Shaping a nanobody against a bacterial DUF6980 protein

A protein surface that mixes aromatic side chains with charged ones sets a binder two tasks: it must shield the nonpolar groups from water while leaving the charges solvated or suitably paired. The site considered here, on a bacterial DUF6980 domain-containing protein, was of this kind.

Target sequence: MAFSLVLTDEPSYVKEHCCAEMSEQVNMAFSGAESPLLGSTDKRIYWSPVFNEYGLICQPSAEILQIRHCPFCGSRLPESRRDEWFERLEKEGWKIWGDPIPSELLSHDWK

Starting nanobody (VHH) sequence: QLQLQESGPGLVKPSETLSLTCTVSGGPVDTSRDRSGWIRQPPGKGLEWIGHIKHRGKTKYNPSLENRVTISVDTSKNQFSLKLSSVTAADTAVYYCARIHFGMNPRLAKVYRGQGTLVTVSS

Co-folded model of the target and the binder:
Amino acid sequence: MAFSLVLTDEPSYVKEHCCAEMSEQVNMAFSGAESPLLGSTDKRIYWSPVFNEYGLICQPSAEILQIRHCPFCGSRLPESRRDEWFERLEKEGWKIWGDPIPSELLSHDWK
Amino acid sequence: QLQLQESGPGLVKPSETLSLTCTVSGGPVDTSRDRSGWIRQPPGKGLEWIGHIKHRGKTKYNPSLENRVTISVDTSKNQFSLKLSSVTAADTAVYYCARIHFGMNPRLAKVYRGQGTLVTVSS
Repeated sequence: MAFSLVLTDEPSYVKEHCCAEMSEQVNMAFSGAESPLLGSTDKRIYWSPVFNEYGLICQPSAEILQIRHCPFCGSRLPESRRDEWFERLEKEGWKIWGDPIPSELLSHDWK
Repeated sequence: QLQLQESGPGLVKPSETLSLTCTVSGGPVDTSRDRSGWIRQPPGKGLEWIGHIKHRGKTKYNPSLENRVTISVDTSKNQFSLKLSSVTAADTAVYYCARIHFGMNPRLAKVYRGQGTLVTVSS
């Protein structure tokens, strides 16, 4: 079996994004389906609080295509924190793939 | 559907090099969001991490093995491989190639693993 569990809830937190249209999109609640990424027809942008990455929600696959500029205002989006996050995860001894990720690293303030 | 398949000799002589290849299908072997690597399970023992390789060739190895291990990627064949030098009977194990994908939500990390291949070190 190749796929992860489908996400049914996200921790909620709010920040100011590059423009009102981006903020509206990323803060929009998921609707409709057990999988928010598969069921929403109005939400098109996912924001990763952990990595500070933005992406287009690709339906029906639930894949997310990362973007580097806001499609509404044109602003360049922040640099990803993904590499730094992996370095932190490895420093904490995570080695056997499938081990639980420490809960502190799932928070937007993991740094 | 991304899939992983191990290949390589099932019997290796002591002091020689164990060499295994993992063929990736259903997606590219080298992506910035994935890590590809190897784990093994000696008979009657738990899983032991061998090492992994990430985008652009950076590696990290189990310290107990690092002087004998090389993991590499061949993007033209969509494969990654393991070489473990100077093997002894203690290296007899089922070897698995594995890959982890972290999308934008780390709660949804996805682990892919091959079926495993037994490698026996014996005269």

All structures and outcomes below were predicted computationally, and none was tested by experiment. Residues are numbered sequentially along each chain, not by an antibody convention. Each candidate was made from the current lead, initially the starting nanobody, and compared with it.

The first candidate combined M104W and P106L in CDR3, the third antigen-binding loop. M104 had lain against target strand residues Y46, E53, Y54, G55, I64 and Q66, with a backbone hydrogen bond to S48. P106 had touched the target's V50, F51, W85 and L106. Predicted binding was weaker, and the nanobody could not be placed reliably. The larger side chains may have crowded the site, but their effects could not be separated.

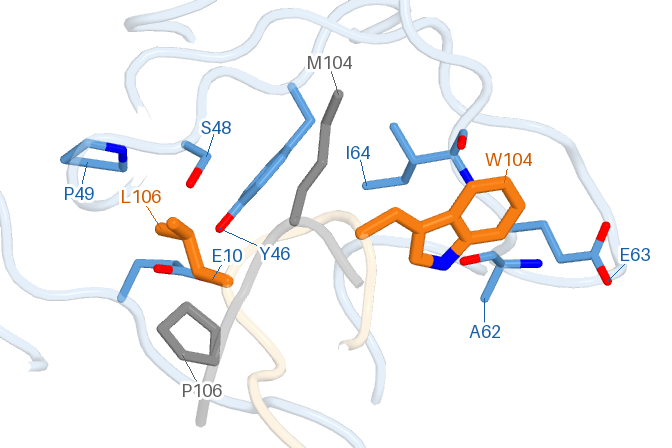
M104W and P106L laid onto the earlier design's pose near target Y46, S48 and I64, with old side chains gray, new ones orange and target residues blue. These views use one predicted model apiece and draw its polar contacts as dashes; the description keeps to bonds found in a majority of the models.

G103L added a side chain to a CDR3 glycine whose backbone had hydrogen-bonded to target R82. Predicted affinity decreased. No dependable binding geometry emerged, possibly because leucine projected too far for the available space.

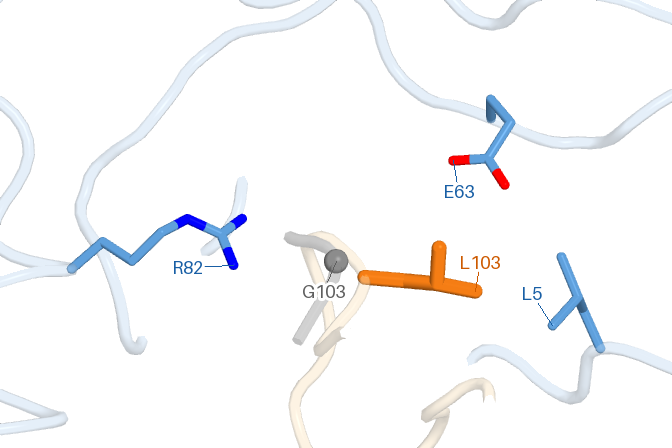
G103L with target L5, E63 and R82.

The next candidate paired G103P, at the same glycine, with K54R in CDR2, where lysine had grazed target E87. The modelled interaction became much stronger, and both mutations entered the current lead. R54 made only glancing contact with target D83, F86 and E87, while P103 lost the hydrogen bond and brushed target F51 and R82. These contacts did not explain so large a gain. Proline may have stiffened the loop in a useful shape, but neither mutation was tested alone.

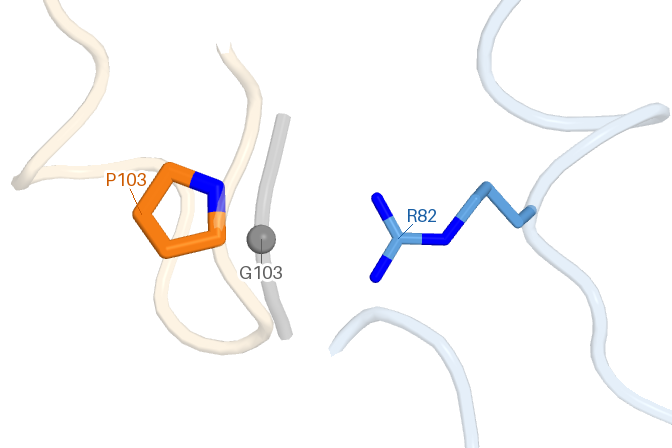
G103P beside target R82.

I100V shortened a CDR3 residue that had rested on target W94 and W97. It gave a predicted gain and was kept. Valine touched target W94 and I96. Elsewhere, binder L47 met target W97 as binder V111 left it, and binder K58 formed a salt bridge with target E87. Removing a methyl group perhaps let the surfaces settle together differently.

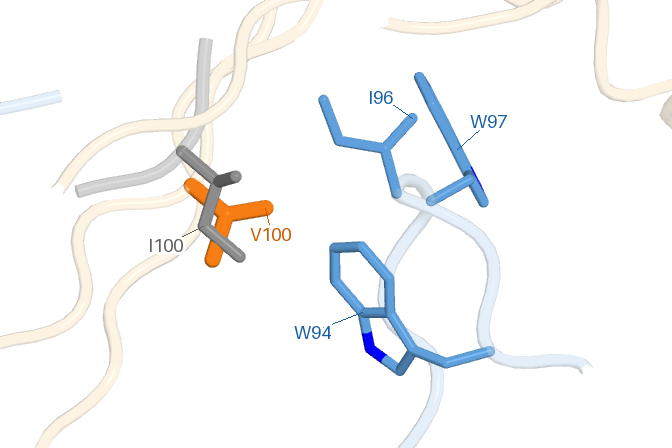
I100V with target W94, I96 and W97.

F102G removed a CDR3 ring that had nestled among target W85, F86, L89, W94 and I101, at a position whose backbone hydrogen-bonded to target R82. The predicted loss was large. No credible bound arrangement remained, probably because glycine both emptied a hydrophobic pocket and loosened the loop.

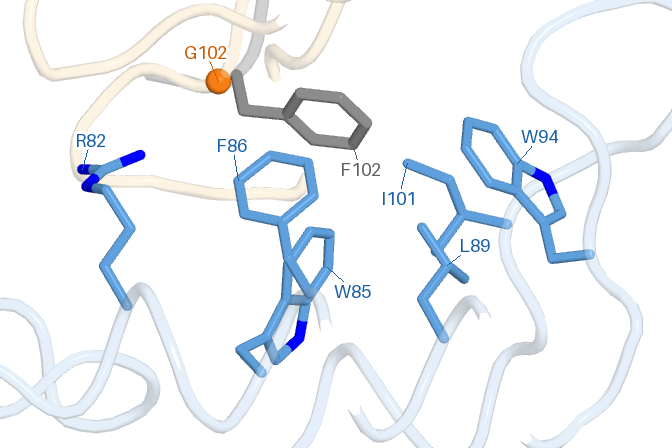
F102G among target W85, F86, L89, W94 and I101.

P106R put arginine where proline had met the target's V50, F51, W85 and L106. This was predicted to destabilize the complex severely. The nanobody's position became uncertain, and a long, charged side chain was plausibly a poor match for that nonpolar patch.

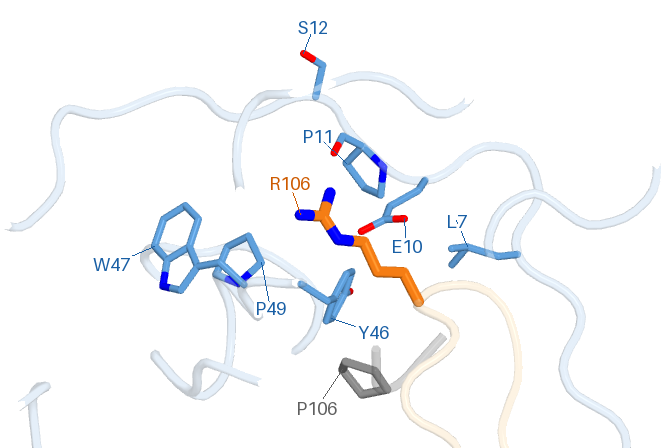
P106R laid onto the earlier design's pose near target E10, P11, Y46 and W47.

F102H placed histidine where phenylalanine had contacted target W85, F86 and their hydrophobic neighbours. Predicted affinity fell sharply, leaving no well-defined complex. Aromaticity alone was apparently insufficient, as histidine is smaller, more polar and costly to bury without hydrogen-bonding partners.

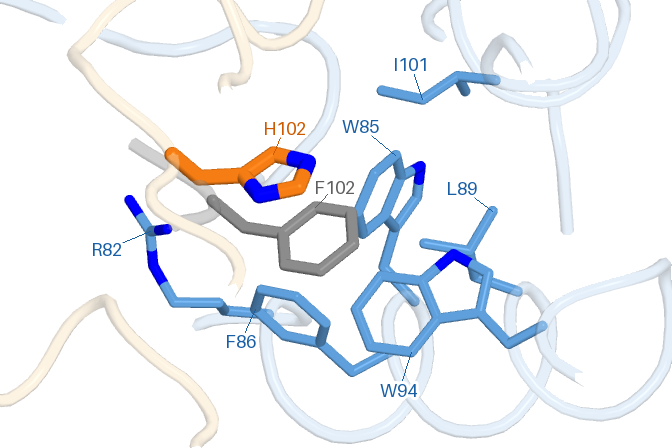
F102H with target R82, W85, F86 and W94.

V111D introduced an acid at a CDR3 position that now only skimmed target I96. Predicted binding was stronger, and this candidate became the current lead. Aspartate had no persistent target contact, although binder A98 shifted from target W97 to I96. Any benefit was probably indirect, through loop shape or better solvation of an exposed position.

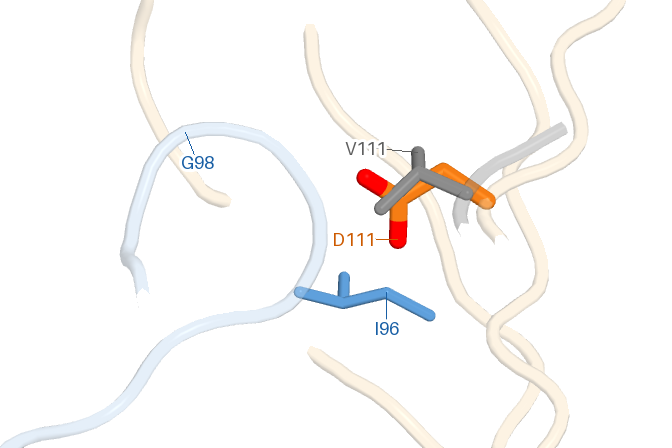
V111D near target I96 and G98.

M104L substituted a branched side chain for the methionine lying across the target strands, from Y46 to Q66. The modelled interaction weakened. Leucine retained the backbone hydrogen bond to target S48 and packed against that residue, but no longer reached target G55 or Q66. Its shape may have fitted less well, though the lost contacts were not necessarily the cause.

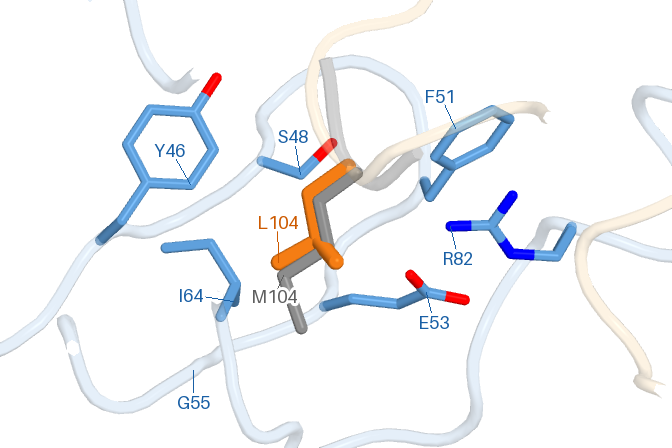
M104L with target Y46, S48, E53, G55 and I64.

P106G removed the proline ring from its seat on target V50, F51, W85 and L106. Predicted binding was far weaker. No reliable structure of the complex resulted, consistent with the loss of both nonpolar contact and backbone restraint.

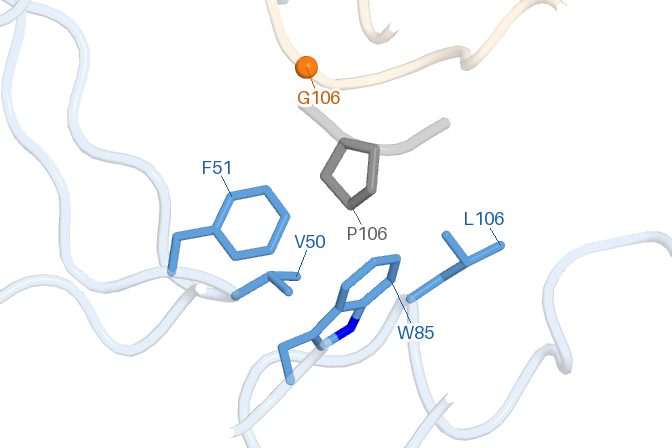
P106G laid onto the earlier design's pose beside target V50, F51, W85 and L106.

M104T exchanged the methionine on the target strands for a small polar residue. Predicted affinity was essentially unchanged, and methionine stayed. Threonine kept the backbone bond to target S48, touched target L37, Y46 and I64, and hydrogen-bonded to target E53. Binder R33 traded its bond to target Q66 for a salt bridge with E63, while binder P103 and L108 met target A62 and L37, respectively. Like leucine, threonine lost target G55 and Q66, but its new interactions may have compensated.

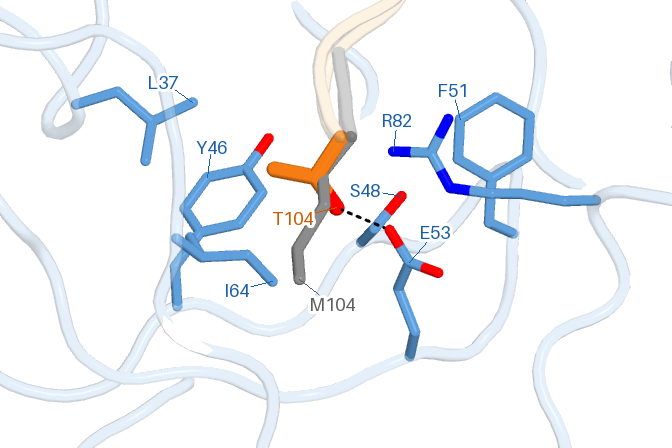
M104T with target L37, Y46, S48, E53 and I64.

F102W enlarged the ring held among target W85, F86, L89, W94 and I101. The result was a predicted loss. Tryptophan preserved the backbone bond to target R82 and most of the packing, but lost target I101. The pocket seemed to accommodate it better than glycine or histidine, yet less comfortably than phenylalanine.

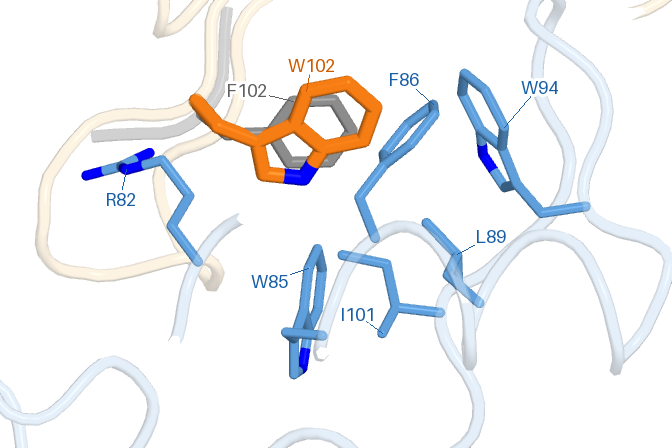
F102W among target W85, F86, L89, W94 and I101.

R107F replaced a CDR3 arginine that had leaned on target P11 and L106. Predicted affinity decreased. Phenylalanine still touched target L106 but also lay against target D9 and E10, acids that probably favored a positive neighbour over a nonpolar ring.

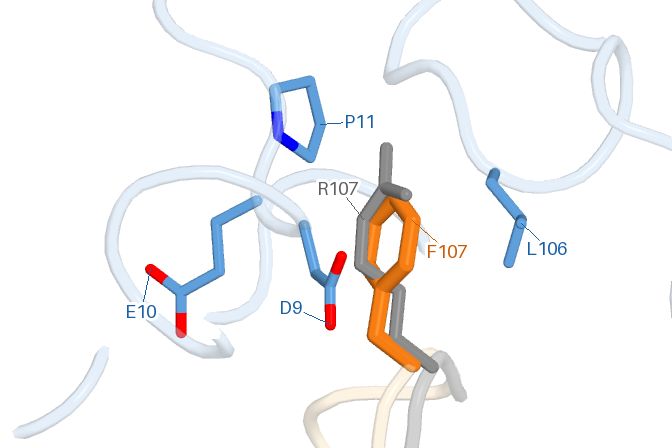
R107F with target D9, E10, P11 and L106.

In CDR1, R35Y changed an arginine that had rested against target F86 and W94. The mutation was predicted to stabilize the complex and was carried forward. Tyrosine kept those contacts and added packing and a hydrogen bond to target E90, so its ring and hydroxyl appeared to suit this mixed surface. Binder H52 lost its bond to target E90 and its packing on W94 and I96. Meanwhile, binder R54 gained a salt bridge to target D83 and contact with F86, and binder R107 hydrogen-bonded to the backbone of target L106.

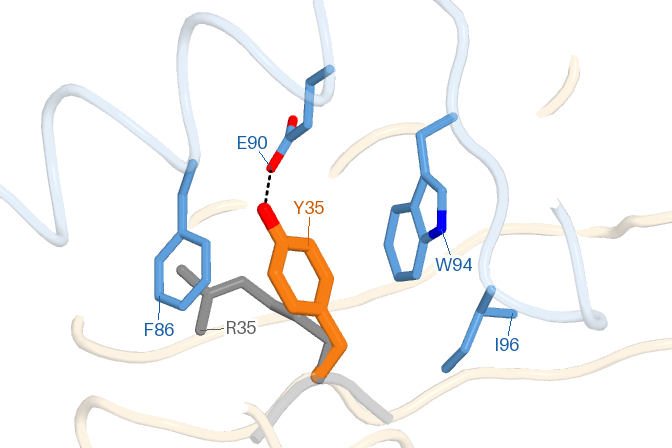
R35Y with target F86, E90, W94 and I96.

P106F offered an aromatic ring to the patch that proline had covered, target V50, F51, W85 and L106. The modelled interaction grew weaker. Phenylalanine kept all but W85, while binder R107 lost its packing on target L106 and binder N105 met target Y46. Hydrophobicity apparently could not replace proline's compact, constrained shape.

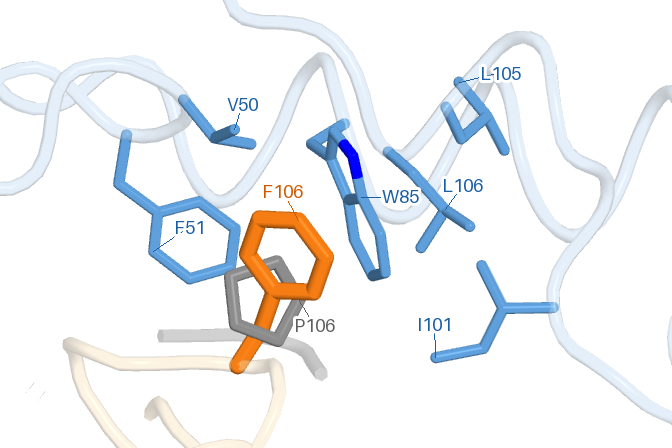
P106F with target V50, F51, W85 and L106.

K60R altered a CDR2 lysine that had hydrogen-bonded to the backbone of target E90. Predicted binding stayed about the same, so lysine was retained. Arginine lay against target E90 and bonded to the backbone of target W94, and binder H52 regained its bond to E90. The two polar arrangements seemed roughly equivalent.

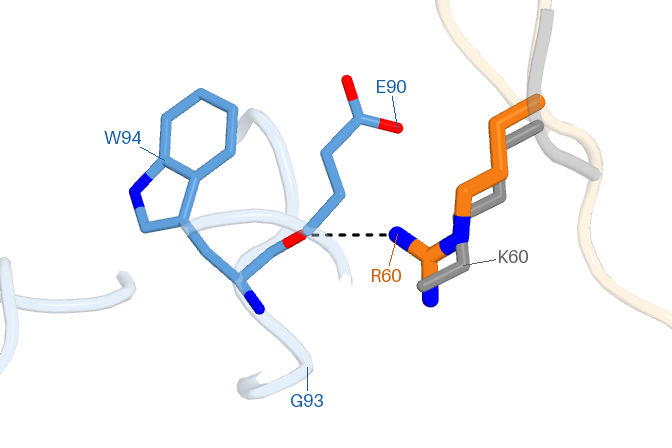
K60R with target E90, G93 and W94.

R99K exchanged basic residues at a CDR3 position in only faint contact with target I96. There was no clear predicted gain or loss, and the current lead stood. Lysine remained equally peripheral, which probably explained the tolerance, although binder A98 recovered contact with target W97.

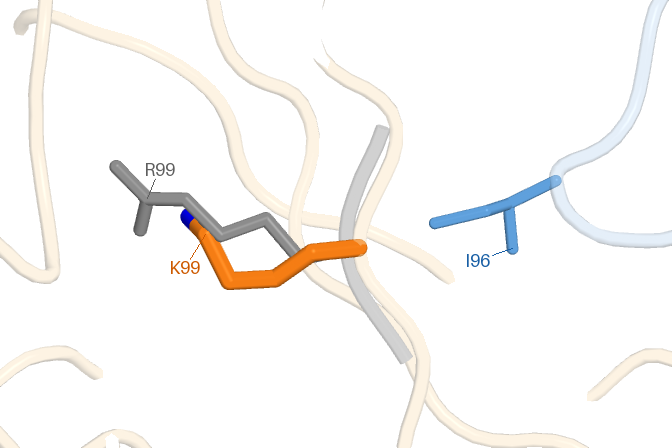
R99K beside target I96.

R33D reversed the charge of a CDR1 residue that had hydrogen-bonded to target Q66 and pressed against the similarly charged target R82. Predicted affinity held roughly steady, and the mutation was not adopted. Aspartate still touched R82 but lost the hydrogen bond, a cost that may have cancelled the relief of repulsion.

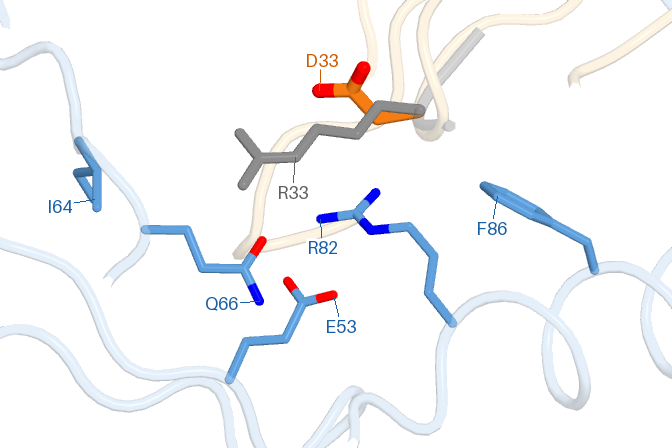
R33D with target E53, Q66 and R82.

A109L enlarged a CDR3 alanine that had scarcely reached target I101. The modelled interaction was about as strong as before, and alanine remained. Leucine did pack against I101, suggesting that extra contact at this edge was worth little.

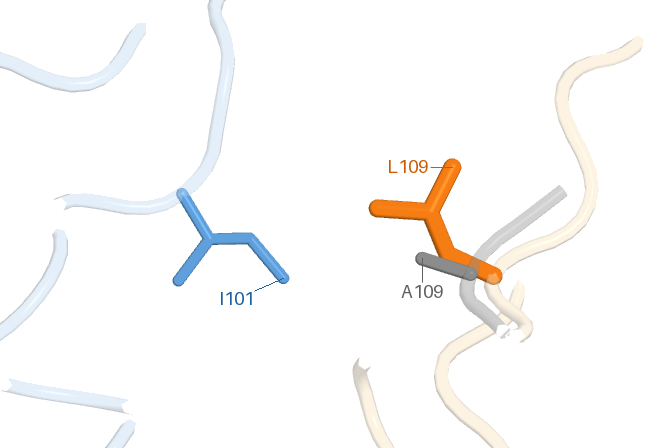
A109L beside target I101.

The best design overall carried R35Y, K54R, I100V, G103P and V111D. Its interface was modelled with confidence, and its predicted binding was far stronger than that of the starting nanobody.

Final sequence: QLQLQESGPGLVKPSETLSLTCTVSGGPVDTSRDYSGWIRQPPGKGLEWIGHIRHRGKTKYNPSLENRVTISVDTSKNQFSLKLSSVTAADTAVYYCARVHFPMNPRLAKDYRGQGTLVTVSS

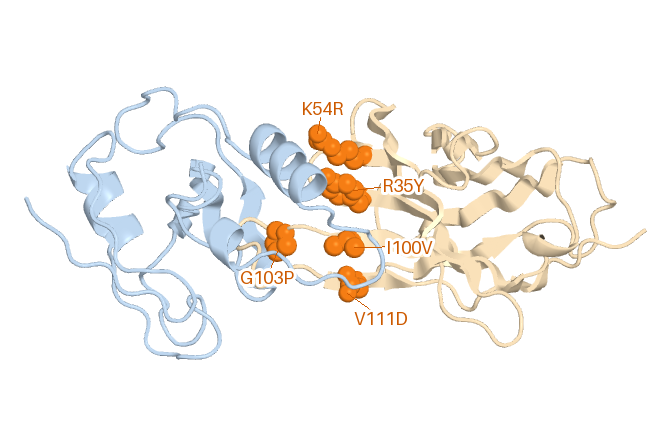
The whole final complex, with the target pale blue, the binder pale orange and side chains that differ from the start as orange spheres.

The predictions favored an interface carried by CDR3 side chains of closely matched shape. Binder position 102 called for phenylalanine in the target pocket of W85, F86, L89, W94 and I101, and position 106 for proline against target V50, F51, W85 and L106. On the target strands, binder position 104 accepted methionine or threonine more readily than leucine. Around this core, the preferred binder residues were valine at 100 beside target W94 and I96, tyrosine at 35 spanning the target's aromatic rings and E90, and arginine at 107 near its acidic loop. Proline at 103 with arginine at 54 was favored as a pair, and aspartate at 111 seemed to help indirectly.

The mutations tried at binder positions 33, 60, 99 and 109 made little predicted difference. The changes to avoid, by these predictions, were leucine at 103 or 104, a smaller, more polar or larger residue at 102, a nonpolar ring at 107, and replacement of the proline at 106.